The binder covers a surface of a DUF721 domain-containing protein from Burkholderiales, where a long helical stretch runs alongside a group of strands. The helical side offers mostly nonpolar side chains, while the strands mix nonpolar and charged ones.

Target: MIPLEQAVRASTVLSAITQRVAQSQQLLQLTLPLLPPTLRDQVAAGPLDDGVWCVLVNNPAASSKLRQLAPTLLQALQSSGQPVASLRIKVRQHAAG

The starting binder has two helices joined by a loop: SSEKDKKKLIKLIKYYRKIYEEYLGEWINAFANNDADEEDIKMAKKLVKETKEFKKVIKKLEKLL

Structure prediction before any mutation:
């Protein structure tokens, strides 16, 4: 297989993963206006797979606040046509930041 | 031309390395917590498998330059 043909095939696999990242970022952008201002900089987009969307939070206090809002956020996302069946919340390890 | 295609490949590799470094790595780290439940473990295993494939493809592309 010549190098360029191999690169083209590999880019198709890579683009599928990057599209999932972009979809997760879109979901985050839709939820940010629904959050209290002080929570907005404590959340980040996480994995999206098979209708399960994970939202990353910086600490347990932010997790508690987001958990209280989760049913409202999920309903808003579904009302806007997003294919999300459930929302999960994970506290992230923010070692680099 | 062949040189134009090579420049496109270099740009794609840089873009995909950025995706790995800024998103996929952080997502895997989020599941390093002790509070993982069964669904977290299932999602983490799938994410780790996909990330390994992503990294292997990037490395293969880099070797073609």
């Amino acid at each position: 297989m010549i190098p360029l043909e191999q690169a083209v095939r590999a880019s198709t696999v890579l683009s599928a993963i990057t599209q999932r990242v972009a979809q997760s970022q879109q979901l985050l952008q839709l939820t940010l206006p629904l959050l209290p201002p002080t929570l907005r900089d404590q959340v980040a987009a996480g994995p999206l797979d098979d209708g399960v969307w994970c939202v990353l939070v910086n600490n347990p206090a932010a997790s508690s606040k987001l958990r209280q809002l989760a049913p409202t956020l999920l309903q808003a996302l579904q009302s806007s046509g997003q294919p999300v069946a459930s929302l999960r919340i994970k506290v992230r390890q923010h070692a680099a930041g | 031309s062949s040189e134009k295609d090579k420049k496109k490949l270099i740009k794609l590799i840089k873009y995909y390395r950025k995706i790995y470094e800024e998103y996929l790595g952080e997502w895997i780290n989020a599941f390093a917590n002790n509070d993982a439940d069964e669904e977290d473990i299932k999602m983490a295993k799938k994410l780790v498998k996909e990330t390994k494939e992503f990294k292997k493809v990037i490395k293969k592309l880099e070797k073609l330059l």

All structures and binding effects here are computed predictions, not laboratory measurements. Each variant is compared with the reference, the best design so far. Swaps are always in the binder, and target residues are marked as such.

N29, in the first helix, only grazes target Q93. What binding change is predicted for N29L? None. Leucine also just brushes Q93, so its nonpolar surface probably has little to bury itself against.

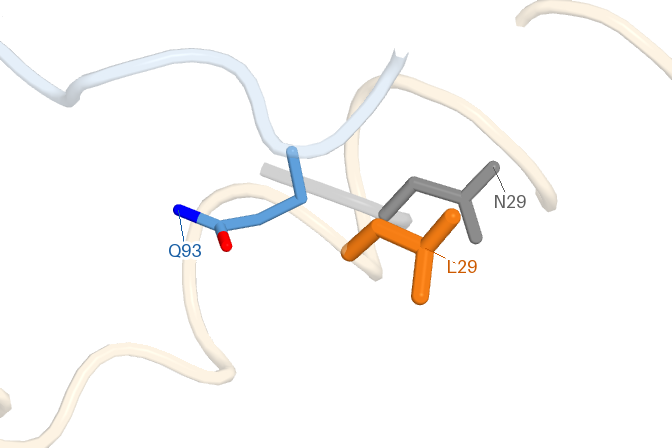
N29L near target Q93, with the old side chain gray, the new one orange and target residues blue. The close-ups each come from a single predicted structure, whose polar contacts are dashed; the text follows the consensus of the predictions, so the two can differ.

E50, in the second helix, forms a salt bridge with target R20 but lies near the like-charged target D49. Does E50L make the modelled association less stable? No, stability is about the same. Leucine rests against target I17, and this contact, with relief from repulsion, may offset the lost bridge.

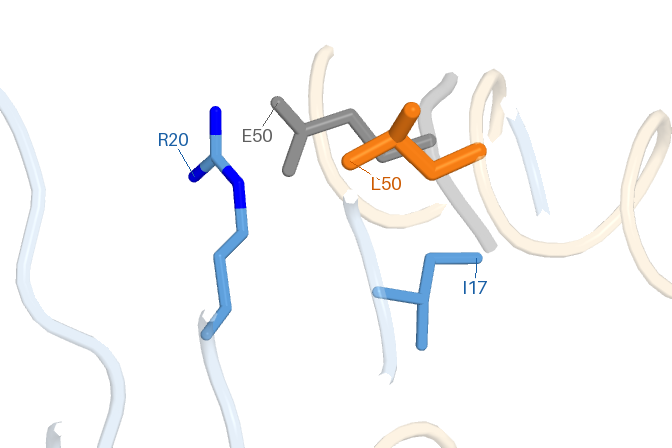
E50L with target I17 and R20.

I19 touches target T18, and L47 grazes target P47. W27 lies against target V21, S24, A45, G46 and P47, hydrogen-bonding to the A45 backbone. What's the verdict on I19L, W27M and L47V together? Strongly unfavourable, with far weaker predicted binding. The binder can no longer be placed reliably. Losing the broad tryptophan ring is a plausible cause, though the swaps are not separated.

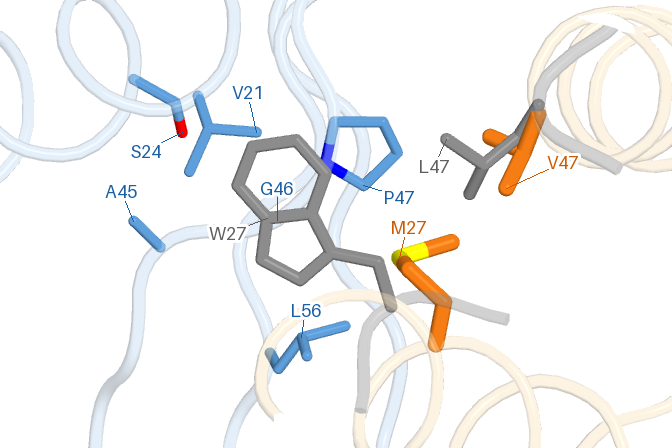
W27M and L47V with target V21, S24, A45, G46, P47 and L56.

D5 skims target L4, L24 meets target I17, and E50 pairs with target R20. What do D5V, L24T and E50I do to the interaction? They are predicted to loosen it. I50 touches target I17 and R20, but V5 and T24 make no lasting contact. Small, polar threonine may cover I17 poorly, although any of these swaps could contribute.

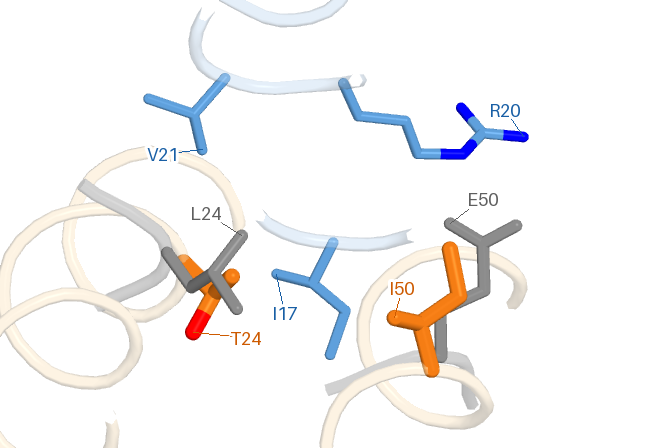
E50I and L24T with target I17, R20 and V21.

L9, early in the first helix, rests on target A7. What is the computed binding effect of L9R? None. Arginine finds no regular partner, which suggests that the leucine contact contributes little.

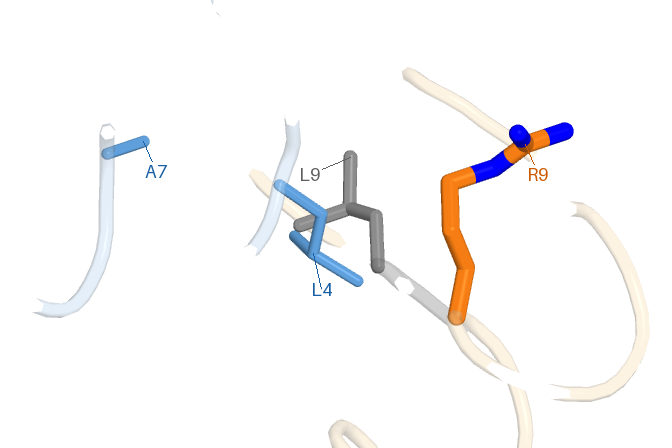
L9R with target L4 and A7.

Y15 leans on target T18. Is the association expected to be less stable with Y15H? No, it stays much the same. The smaller histidine only grazes T18, so a full tyrosine ring seems unnecessary here.

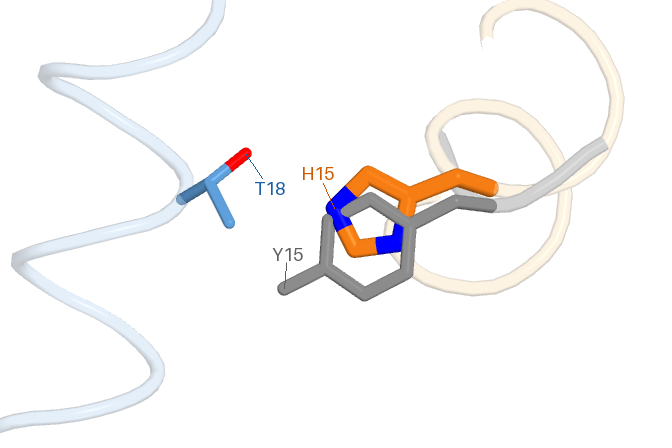
Y15H with target T18.

L64, near the binder's end, contacts target Q6. What's the verdict on L64E? Neutral, with predicted binding unchanged. Glutamate loses the contact, and a charge is probably tolerated because this tip can face water.

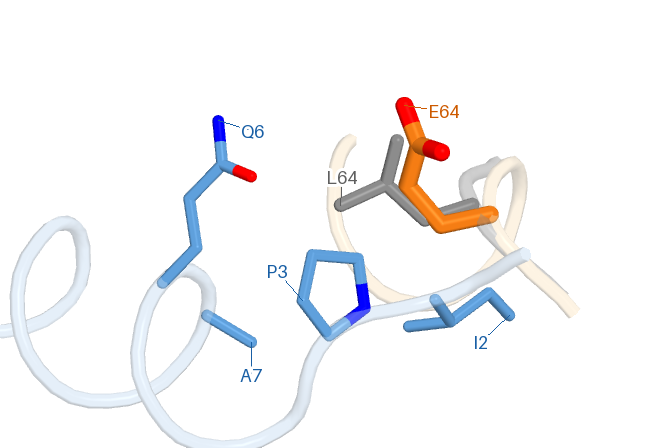
L64E with target I2, P3, Q6 and A7.

Y23 sits against target V21, E39 forms a salt bridge with target R88, and L47 brushes target P47. How do Y23W, E39K and L47I affect the interaction? The modelled interaction loosens. W23 extends across target V21, S24 and G46, and I47 settles on target P47, but K39 hardly meets R88. Placing a positive charge near arginine may outweigh the added packing, though that swap is not isolated.

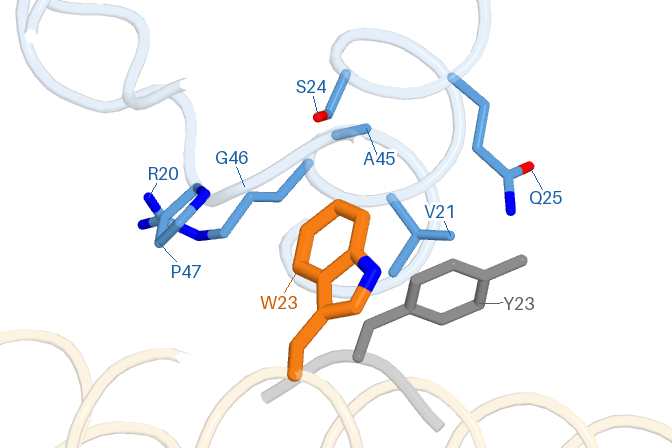
Y23W with target R20, V21, S24, Q25, A45, G46 and P47.

W27 spans the target's helix and strand, from V21 to P47, and bonds to its A45 backbone. Which word describes the predicted binding effect of W27F? Decline. The binder shifts, F27 meets target K90 instead, and binder Y23 and F31 lose target V21 and P47, respectively. Phenylalanine is smaller and lacks tryptophan's ring NH, so it probably cannot anchor the original position.

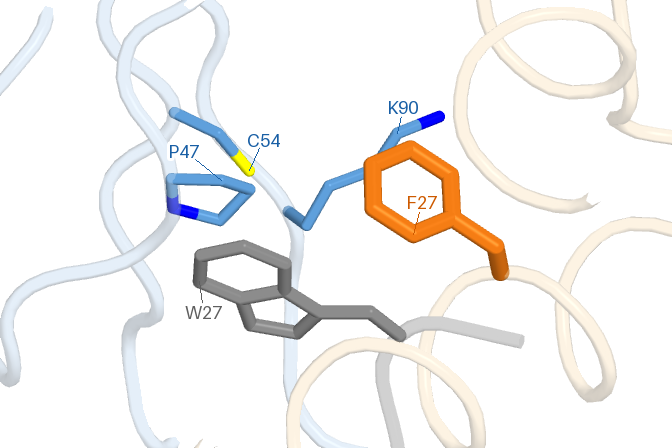
W27F with target P47, C54 and K90, the old binder laid onto the new pose.

The reference still has L9 against target A7. Does L9Y destabilise the association? No, it is predicted to become more stable. Tyrosine reaches target I2, L4 and E5, and binder L61 also picks up L4. A broad ring may gather the start of the target chain in a way that leucine and arginine do not. L9Y is carried into the new reference.

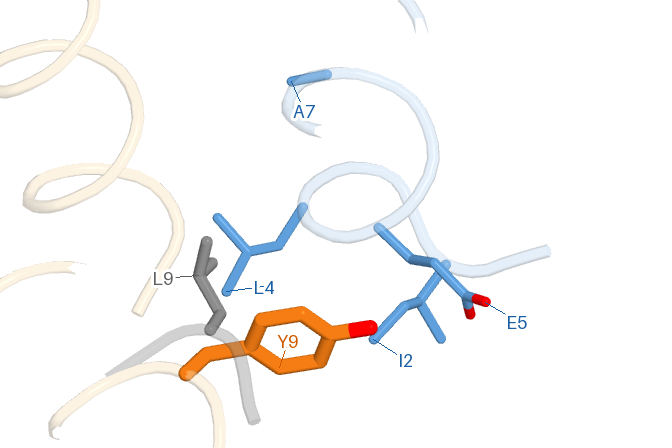
L9Y with target I2, L4, E5 and A7.

In this reference, Y23 touches target V21 and hydrogen-bonds to target Q25, loop residue N33 meets target Q93, and V57 contacts target L14. What's the verdict on Y23H, N33Q and V57G? Favourable: computed binding improves. Histidine keeps the tyrosine's contacts, while Q33 and G57 touch the target only lightly. Binder K60 and L61 gain target A10, although Y9 loses target L4 and E5. Removing valine may let the helices settle closer, but no single swap can be credited. All three enter the reference.

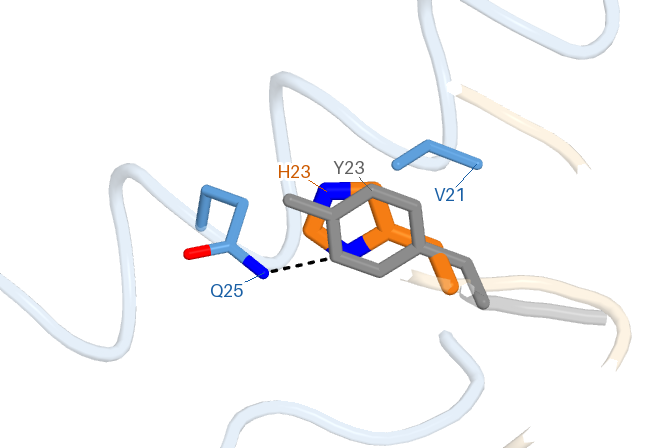
Y23H with target V21 and Q25.

K60 now lies against target A10. What does K60V do to the interaction? Nothing notable; it is expected to hold. Valine touches target Q6 and A10 while binder L61 loses A10, perhaps an even exchange.

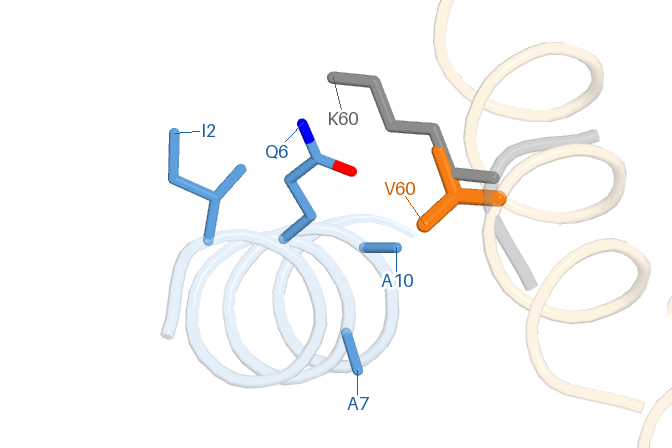
K60V with target I2, Q6, A7 and A10.

K6, near the binder's start, has no consistent partner on the target. What binding change is modelled for K6R? None. Arginine finds no partner either, as might be expected when the charge is preserved outside the interface.

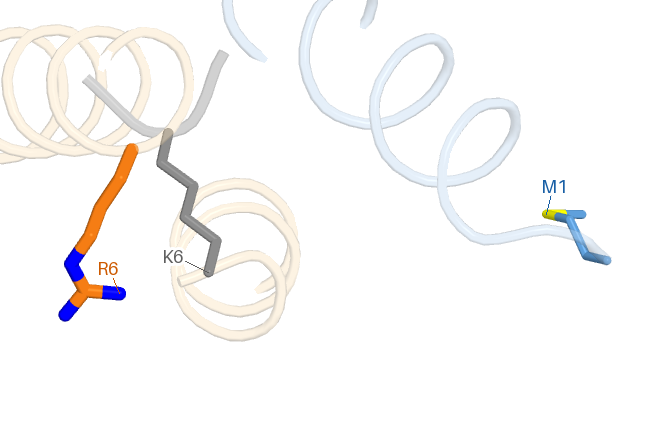
K6R with target M1.

I58, in the second helix, makes only glancing contact with target L14. Does I58L lower the predicted stability of the association? Yes, it becomes less stable. Leucine grazes L14 too, and binder K60 loses target A10. The different branching may disturb how the helix sits, but the contacts do not clearly explain the result.

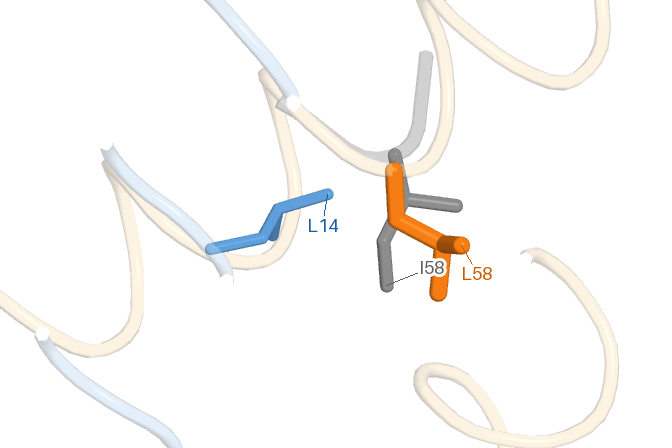
I58L with target L14.

F31 fits against target P47, C54 and K90 on the strands. What's the verdict on F31Y? Unfavourable, with weaker binding predicted. Tyrosine keeps those partners, but binder E39 loses target R88 and binder M43 loses target V52, despite some gains elsewhere. The added hydroxyl may crowd this patch or be costly to bury.

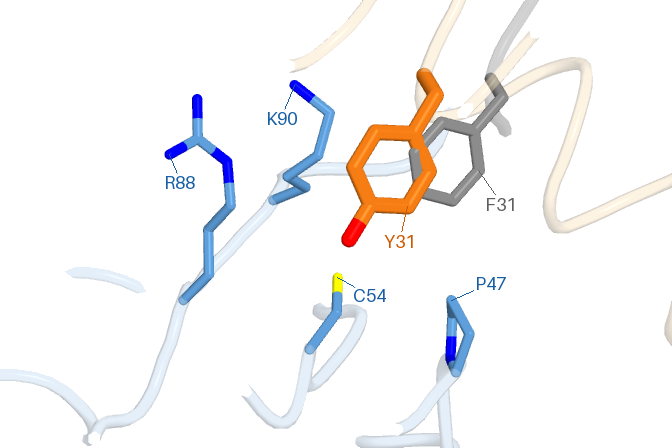
F31Y with target P47, C54, R88 and K90.

Y15 touches target T18, E39 lies along target R88, and F54 covers target L14 and I17. What do Y15T, E39D and F54Y do to the interaction? They loosen it in the prediction. Y54 keeps its partners and adds a hydrogen bond to T18, but T15 loses contact and D39 scarcely reaches R88. Shortening those side chains may cost more than the bond returns, though their separate effects are unknown.

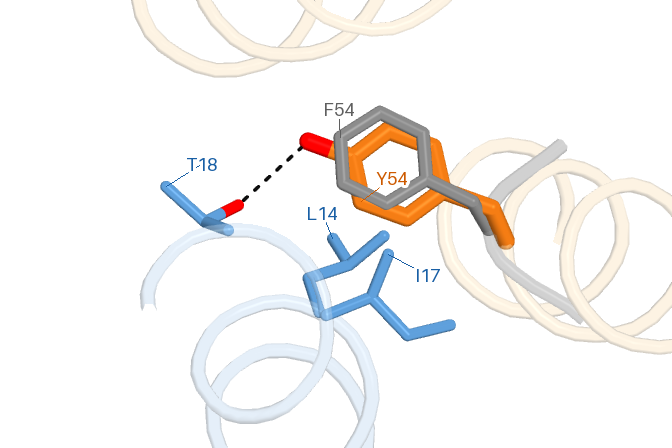
F54Y with target L14, I17 and T18.

E50 still forms its salt bridge with target R20. What verdict sums up the predicted binding effect of E50M? Improvement. Methionine lies against both target I17 and R20, although binder W27 loses some packing with target A45. A flexible, unbranched side chain may fit here better than leucine or isoleucine, but those were tried in an earlier reference, and isoleucine only with other swaps. E50M is kept.

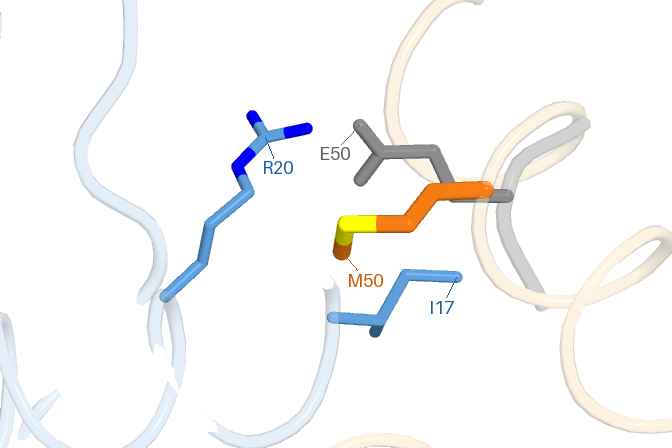
E50M with target I17 and R20.

This variant is the best overall. It carries L9Y, Y23H, N33Q, E50M and V57G, and is predicted to bind far better than the starting design, with a confidently modelled interface.

Final binder: SSEKDKKKYIKLIKYYRKIYEEHLGEWINAFAQNDADEEDIKMAKKLVKMTKEFKKGIKKLEKLL

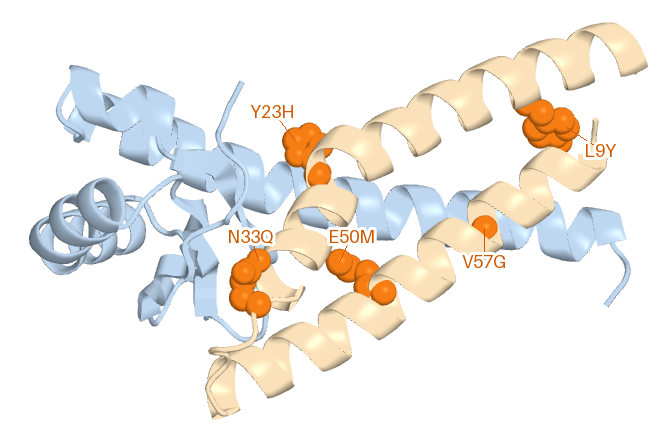
The final complex, with the target pale blue, the binder pale orange and side chains that differ from the start as orange spheres.

At the centre of the interface, the predictions favour tryptophan at binder position 27, bridging target V21 and P47 and bonding to the target's A45 backbone. Beside it, they favour phenylalanine at 31 against target P47 and C54. Along the target helix, the preferred design uses nonpolar L24, M50, F54 and L61 to cover target L14, I17, V21 and the stalk of R20, while H23 meets target V21 and Q25. Tyrosine is favoured at 9, although its contacts do not persist in the final model.

On the strands, acidic binder residues D37 and D40 complement target R88, with D40 also pairing with target K90, and binder K46 pairs with target D49. The single swaps tried at binder positions 6, 15, 29, 60 and 64 make little predicted difference.

The predictions argue against shrinking W27, adding a hydroxyl to F31 or replacing I58 with leucine. Less certainly, because these swaps come in groups, they discourage a small polar residue at 24 and a positive or shortened side chain at 39.